A nanobody against Halobellus photosystem reaction center subunit H

The starting design is a 121-residue nanobody that sits across strands and loops of its target, photosystem reaction center subunit H from Halobellus. All structures and effects on binding described here are computed predictions, and none has been measured at the bench.

The target, possibly one domain of the full protein: MGSILAAALTDYEVMTTEGTQLGTVENITMNPKTGDLHALRLGSHDGGSGGYHEIDDGQLIVPADRIEAKEDYLLVRPPK

The starting nanobody: QVQLVESGGALVQPGGSLRLSCAASGFSLGNYYVRWYRQAPGKEREWVAGIIIRSGTTSYEDSVEGRFTISRDDARNTVYLQMNSLKPEDTAVYYCAAQKIRRRISRPVYWGQGTQVTVSS

Predicted structure:
């Protein structure tokens, strides 16, 4: 009861609380034992990394615990 | 035309309180993420607080959390920043900014002209 399709998160644009546009969700990772959302993988960004590091393909990895709000877009805090 | 106007800046003593207003005209804030920033002389502008108008979700920079409260008044198309327990380091020009946020994040950010807050004995 009360589930959401993981594919529904793709295409969400992501911005930090400080106003940095990070990009668009391309994929997610989950803890395979619990099924908890682990991180967002963001594919493209227009402004900057918001303090997040790019991995090999230019993707940003945003841990789920940084998600502040989910509306028609995702608002995340900068990294710790 | 589209306009954001900050008001409420003043000179206050340490420990005092002040409420800033950010009033929008020419557009509704309903689908906007509204943010307050501040810039002290010789320093870079820093983010202070933000509110997603539709949901009421708020966020604060660590140094102001617990002292500042961002809120909205939808009937007046206005966002407020209530600042309590003010310190000299809060002295700055305060700006509000609004960015339309729907399925696609809008690039245009509307800015106000700023209002001066000075905390001094």

Residues are numbered sequentially along each chain, without an antibody numbering scheme. In CDR1, the binder's Y33 lies against target M15, T17 and L75 and hydrogen-bonds to the T17 backbone, while binder R35 rests on target G19. Framework residues Y37 and W47 hold the target loop at T17 and E18, and framework Y60 and D62 engage target R77. CDR2 follows the acidic target stretch from E68 to D72. CDR3 reaches target Y73 through I101, target E13, M15 and Q21 through I105, and target D46 through R107.

Each mutant is made from, and compared with, the best design so far, called the baseline.

1. Q: Is the T57H mutant predicted to bind the target worse? A: No, better. In CDR2, threonine only rests against target A69. Histidine keeps that contact, lies against target E68 and hydrogen-bonds to it, while binder S59 gives up its own bond to that glutamate. A ring that offers both a flat surface and a polar nitrogen seems to suit this spot. T57H joins the baseline.

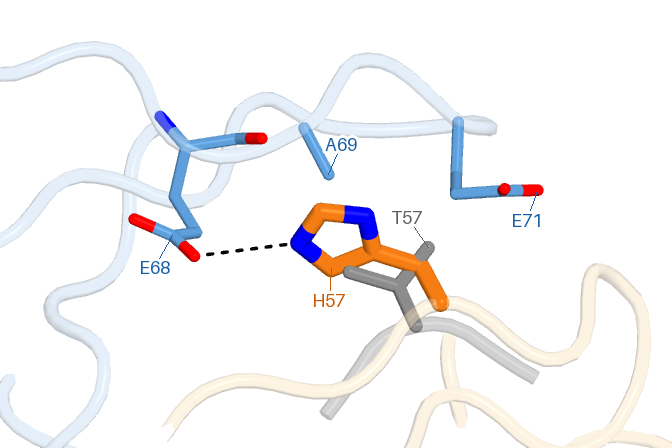
T57H beside target E68, A69 and E71, with the old side chain gray, the new one orange and target residues blue. Dashes in these pictures mark polar contacts in a single prediction; the text goes by what most predictions agree on, which may be fewer bonds.

2. Q: We need a binder predicted to be at least as good as the baseline. Does R102G clear that bar? A: Yes, it roughly matches it. This CDR3 arginine only grazes target Y73, and glycine is similarly marginal near target D72 and Y73. The long side chain apparently contributes little in this setting. The baseline keeps R102.

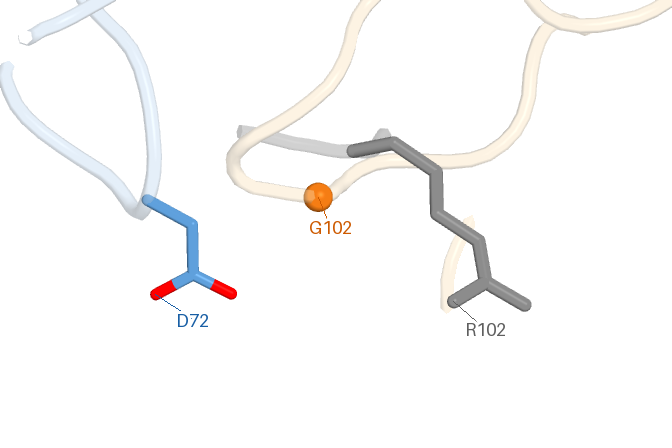
R102G near target D72.

3. Q: Is Y33A expected to harm or help the complex? A: It harms it severely. Alanine removes the CDR1 ring that covers target M15, T17 and L75, along with the hydroxyl available to the T17 backbone. The mutant cannot be placed reliably on the target, so its contacts are unknown, but the tyrosine looks like an anchor. Y33 stays.

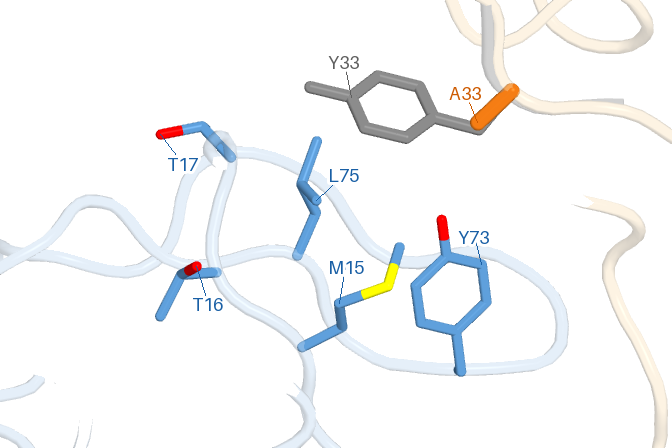
Y33A laid onto the earlier design's pose, with target M15, T16, T17, Y73 and L75.

4. Q: Does H57R weaken predicted binding? A: Yes, greatly. Histidine fits against target E68 and A69, whereas arginine leaves the binding arrangement uncertain. A positive charge beside a glutamate sounds attractive, yet a long, flexible chain may be unable to reproduce the fit of a compact ring. H57 stays.

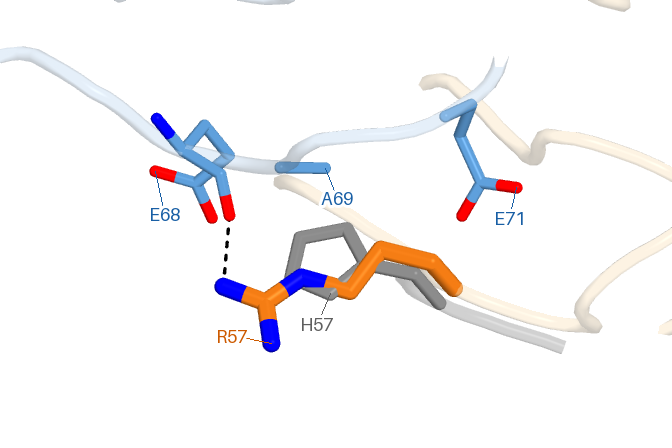
H57R beside target E68, A69 and E71.

5. Q: Does R104H at least equal the baseline in the predictions? A: Yes, it comes out about level. In the baseline, this CDR3 arginine forms a salt bridge with target D11, while histidine merely brushes target E13. The bridge appears dispensable, as ion pairs exposed to water often are. The replacement is not carried forward.

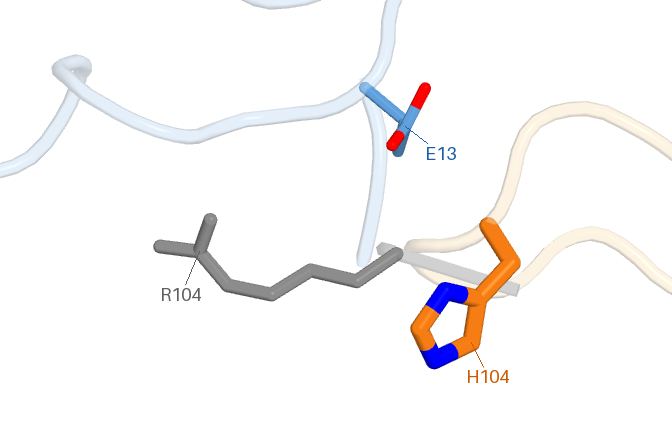
R104H near target E13, with the old binder laid onto the new pose.

6. Q: Is Q99L harmful or helpful to the modelled complex? A: Very harmful. This CDR3 glutamine makes only glancing contact with target M15, G19 and Q21, yet leucine yields no trustworthy placement. Such light contacts do not explain so large a loss. The polar amide may help shape the loop or suit nearby backbone groups. Q99 stays.

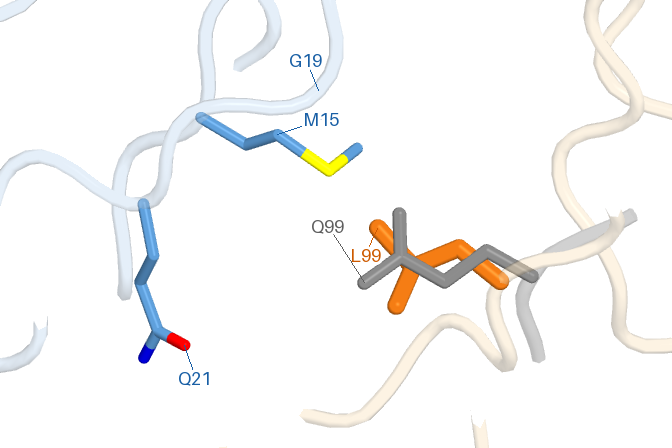
Q99L with target M15, G19 and Q21.

7. Q: Should we expect the Q99F mutant to bind worse? A: Yes, far worse. With an aromatic ring where glutamine skims target M15, G19 and Q21, the prediction again fails to settle on a complex. Hydrophobic side chains of different shapes both fare badly, which suggests a need for glutamine's polarity or its slim, unbranched stem. The baseline is unchanged.

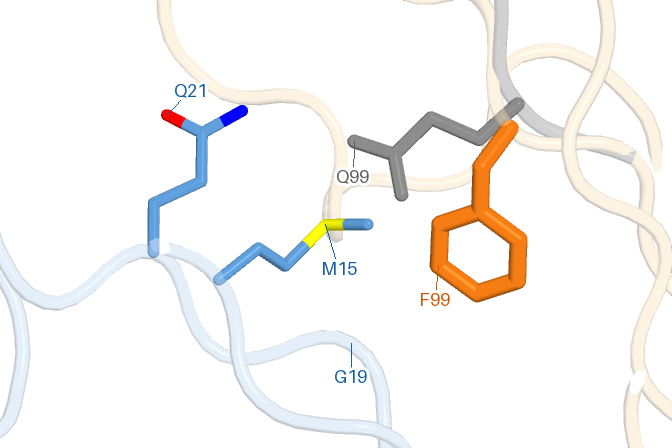
Q99F with target M15, G19 and Q21.

8. Q: Does H57Y meet the standard of predicted binding set by the baseline? A: Yes, it is about equal. Like histidine, tyrosine lies against target E68 and A69 and hydrogen-bonds to the glutamate. It adds a bond to the E68 backbone, while binder S59 loses its contact with that residue. This supports the idea that the position favors a polar ring. With no clear gain, H57 remains.

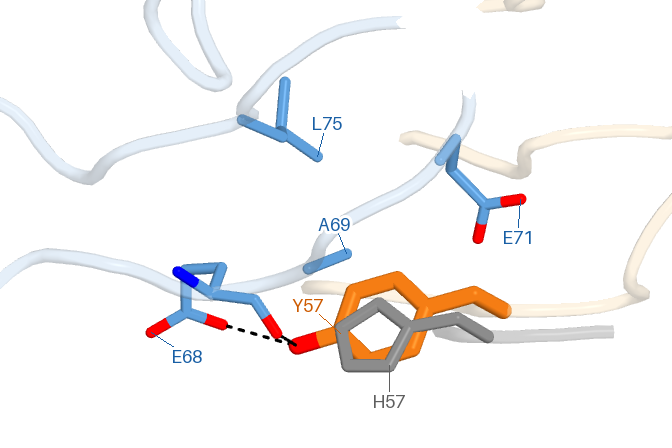
H57Y among target E68, A69, E71 and L75.

9. Q: Does R104K hurt or help the computed complex? A: Neither, it is roughly neutral. Lysine retains the positive charge but loses the salt bridge to target D11, and only skirts target E13 and Y73. As with histidine here, the bridge seems to count for little. R104 is retained.

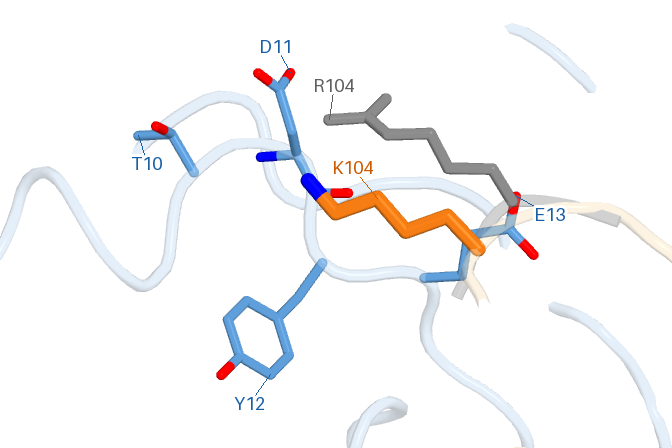
R104K alongside target T10, D11, Y12 and E13.

10. Q: Is the I101V mutant predicted to bind less well? A: No, it does better. Isoleucine in this CDR3 position rests on target Y73, while the smaller valine also reaches target E13 and M15. Hydrogen bonds appear from binder R35 to the target E18 backbone, from binder Q99 to the target G19 backbone, and from the binder's R102 backbone to target Q21. The salt bridge between binder D62 and target R77 is lost. Trimming one carbon may let the loop settle more closely. I101V joins T57H in the baseline.

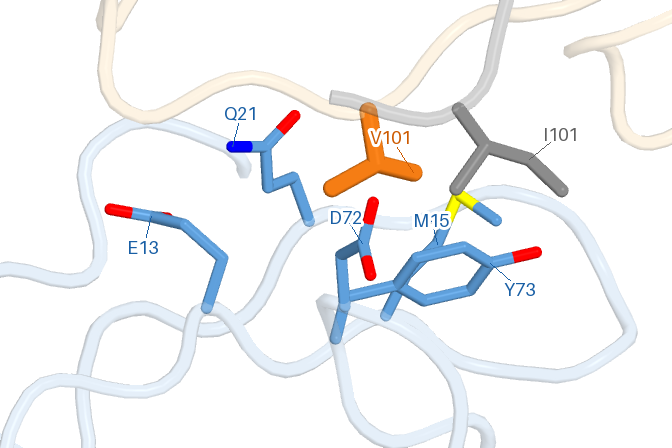
I101V among target E13, M15, Q21, D72 and Y73.

11. Q: We want predicted binding no weaker than the baseline's. Does I105K deliver it? A: No, it falls short. In this baseline the CDR3 isoleucine leans on target D46, and lysine finds no lasting partner despite that nearby negative charge. Binder R35 and R102 lose their hydrogen bonds to target E18 and Q21, and binder R54 its salt bridge to target E71, though R35 gains contact with target G19. A branched hydrophobic residue may seat the loop better. I105 stays.

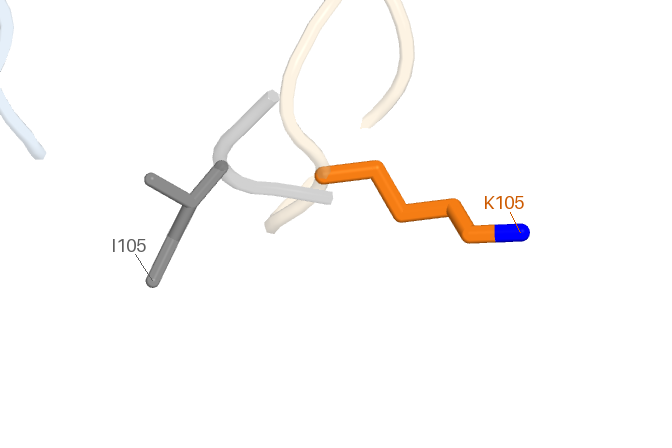
I105K with the old binder laid onto the new pose and no target residue near enough to draw.

12. Q: Is S59D predicted to be good or bad for the complex? A: Bad. This CDR2 serine sits against target E68. Aspartate also touches target T17, but brings a negative charge close to E68, and repulsion is the likely cost. Binder H57 loses a hydrogen bond to that glutamate, binder R35 trades its bond to target E18 for contact with G19, and binder Q99 leaves target M15. New contacts between binder I105 and target E13 do not make up the difference. S59 stays.

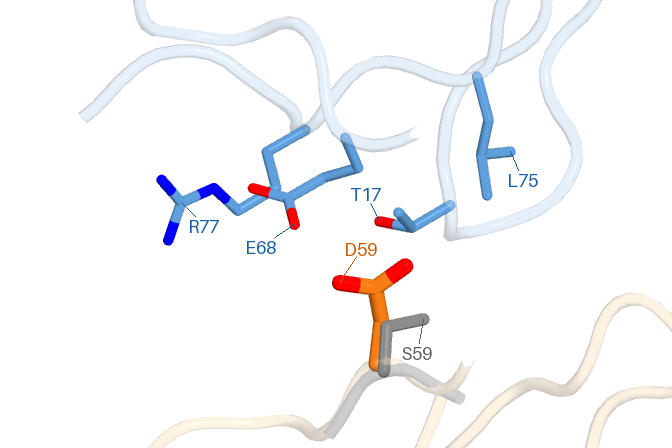
S59D with target T17, E68, L75 and R77.

13. Q: Will R107I lower the computed affinity? A: No, it stays about the same. In the current baseline this CDR3 arginine only grazes target Q21, and isoleucine makes no persistent contact. The salt bridge from binder R54 to target E71 also disappears without evident cost. Position 107 seems peripheral in this setting, and the baseline keeps arginine.

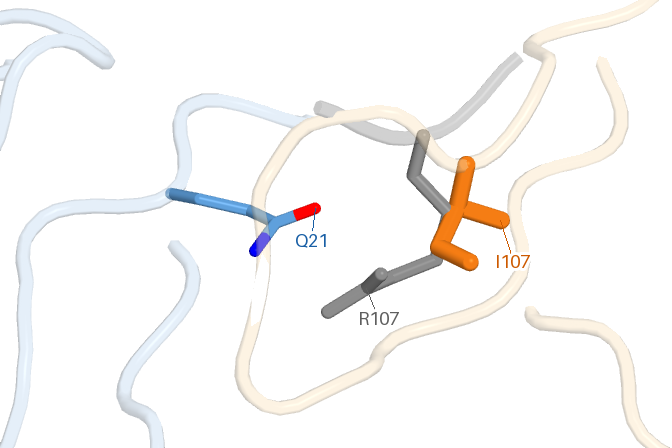
R107I near target Q21.

14. Q: Is H57S expected to hold its own against the baseline? A: No, it falls far short. Histidine now bonds to both the side chain and the backbone of target E68 while covering E68 and A69. With serine, no dependable complex emerges. Its hydroxyl can form hydrogen bonds, but it probably lacks the reach and surface of a ring. H57 stays.

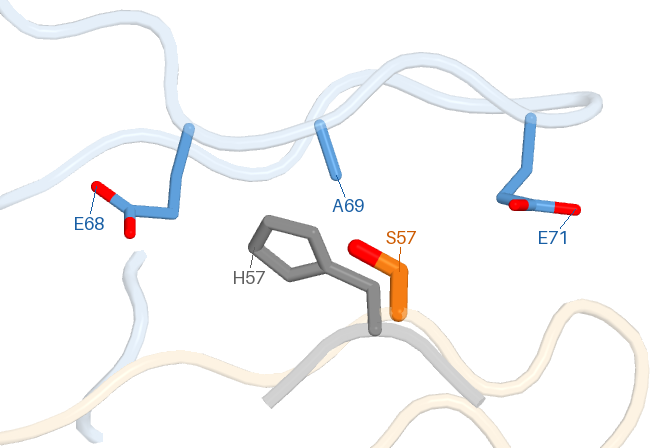
H57S beside target E68, A69 and E71.

15. Q: Is V101K harmful or helpful to predicted binding? A: Strongly harmful. Lysine touches target E13, M15 and Y73, as valine does, and adds a salt bridge to E13. Binder D62 regains target R77 and binder R35 meets target G19, while the bond from the binder's R102 backbone to target Q21 is lost. These contacts do not account for the drop. One possibility is that confining a long, charged chain here costs more than the ion pair returns. V101 stays.

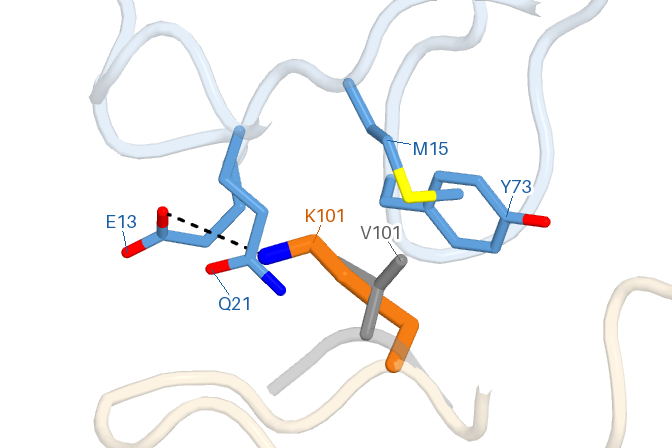
V101K among target E13, M15, Q21 and Y73.

16. Q: Does the S55I mutant bind worse in the predictions? A: Yes, worse. This CDR2 serine hydrogen-bonds to target E71, whereas isoleucine can only press against it. Binder I52 loses contact with the same glutamate, and binder R35 shifts from target E18 to G19. Giving a carboxylate a greasy neighbor in place of a hydroxyl is probably unfavorable. S55 stays.

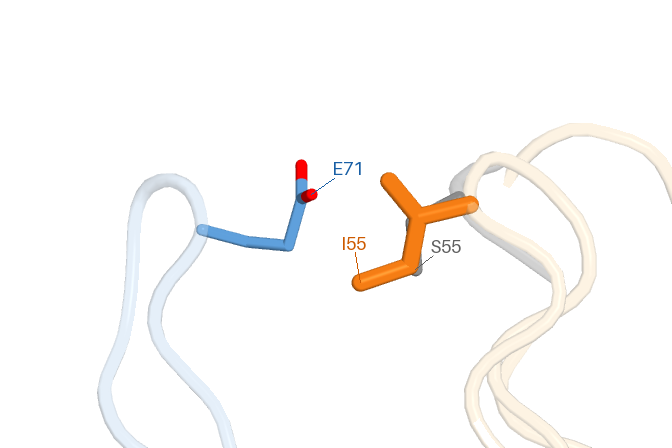
S55I beside target E71.

17. Q: Does T58R reach the baseline's level of modelled binding? A: Yes, it roughly ties. Threonine and arginine alike make only slight contact with target E68. Although it lies between CDR2 residues that engage that glutamate, this side chain appears to take little part. The baseline keeps T58.

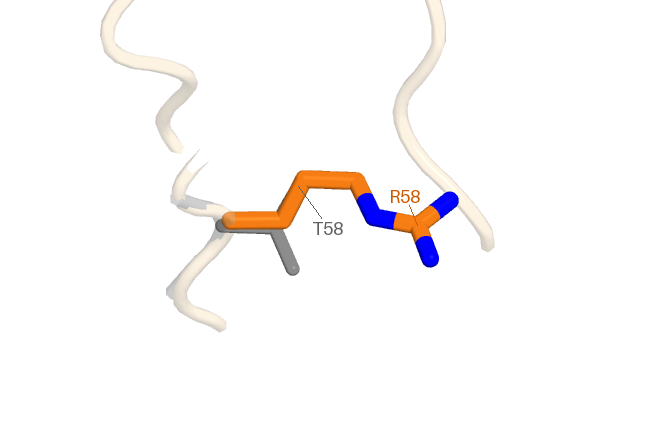
T58R, with no target residue close enough to be shown.

18. Q: With valine now at binder position 101, is R102G predicted to harm or help the complex? A: It helps greatly. Arginine's backbone bonds to target Q21, whereas glycine only brushes target D72 and Y73. Elsewhere, binder I105 gains packing and a backbone hydrogen bond with target E13, and binder D62 recovers its salt bridge to target R77. Binder R35 loses its bond to target E18, and binder Q99 its hold on target M15 and G19. This exchange does not obviously explain the size of the gain, but glycine's flexibility may let CDR3 lie more comfortably. The same replacement is neutral beside I101, so its benefit appears to depend on V101. R102G is carried forward.

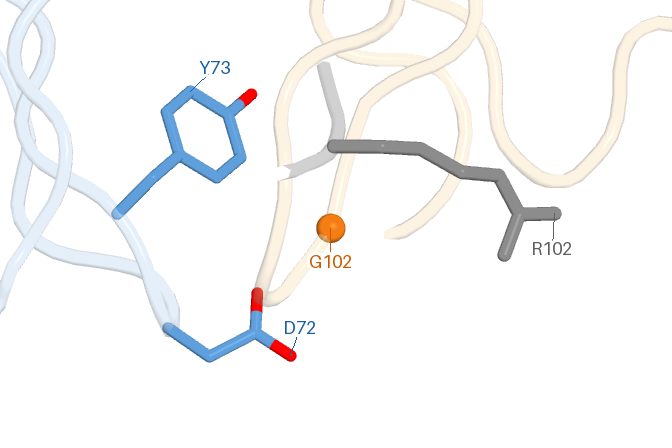
R102G near target D72 and Y73, with the old binder laid onto the new pose.

The best design overall carries T57H, I101V and R102G. It is predicted to bind far better than the start, and its interface is modelled with confidence.

Its sequence: QVQLVESGGALVQPGGSLRLSCAASGFSLGNYYVRWYRQAPGKEREWVAGIIIRSGHTSYEDSVEGRFTISRDDARNTVYLQMNSLKPEDTAVYYCAAQKVGRRISRPVYWGQGTQVTVSS

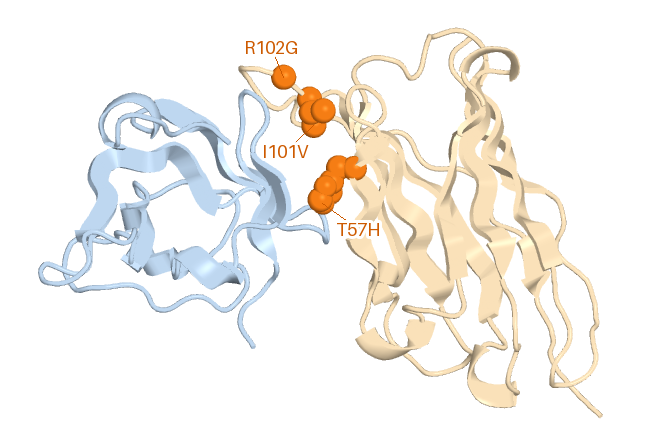
The whole final complex, with the target pale blue, the binder pale orange and the replacements T57H, I101V and R102G as orange spheres.

What does this target want from a binder? The predictions favor a tyrosine at binder position 33, spread over target M15, T17 and L75. Along the target's acidic stretch, they favor a polar ring, histidine or tyrosine, at binder position 57 facing target E68, with small uncharged hydroxyl side chains at binder positions 55 and 59. Framework Y37, W47, Y60 and D62 also contact the target in the final model, though no mutant tests them.

In CDR3, the predictions favor glutamine at 99, a compact valine at 101 against target Y73 paired with glycine at 102, and isoleucine at 105, which ends up against target E13, M15, Q21 and Y73. Binder positions 58, 104 and 107 tolerate the replacements tried, although R104 and R107 form salt bridges with target E13 and D46 in the final model.

The predictions argue against stripping the ring from binder position 33 or 57, putting hydrophobic residues at 55 or 99, and placing a negative charge at 59. They also give no general reward for positive charge: acidic as this surface is, arginine at binder position 57 and lysine at 101 or 105 all weaken predicted binding.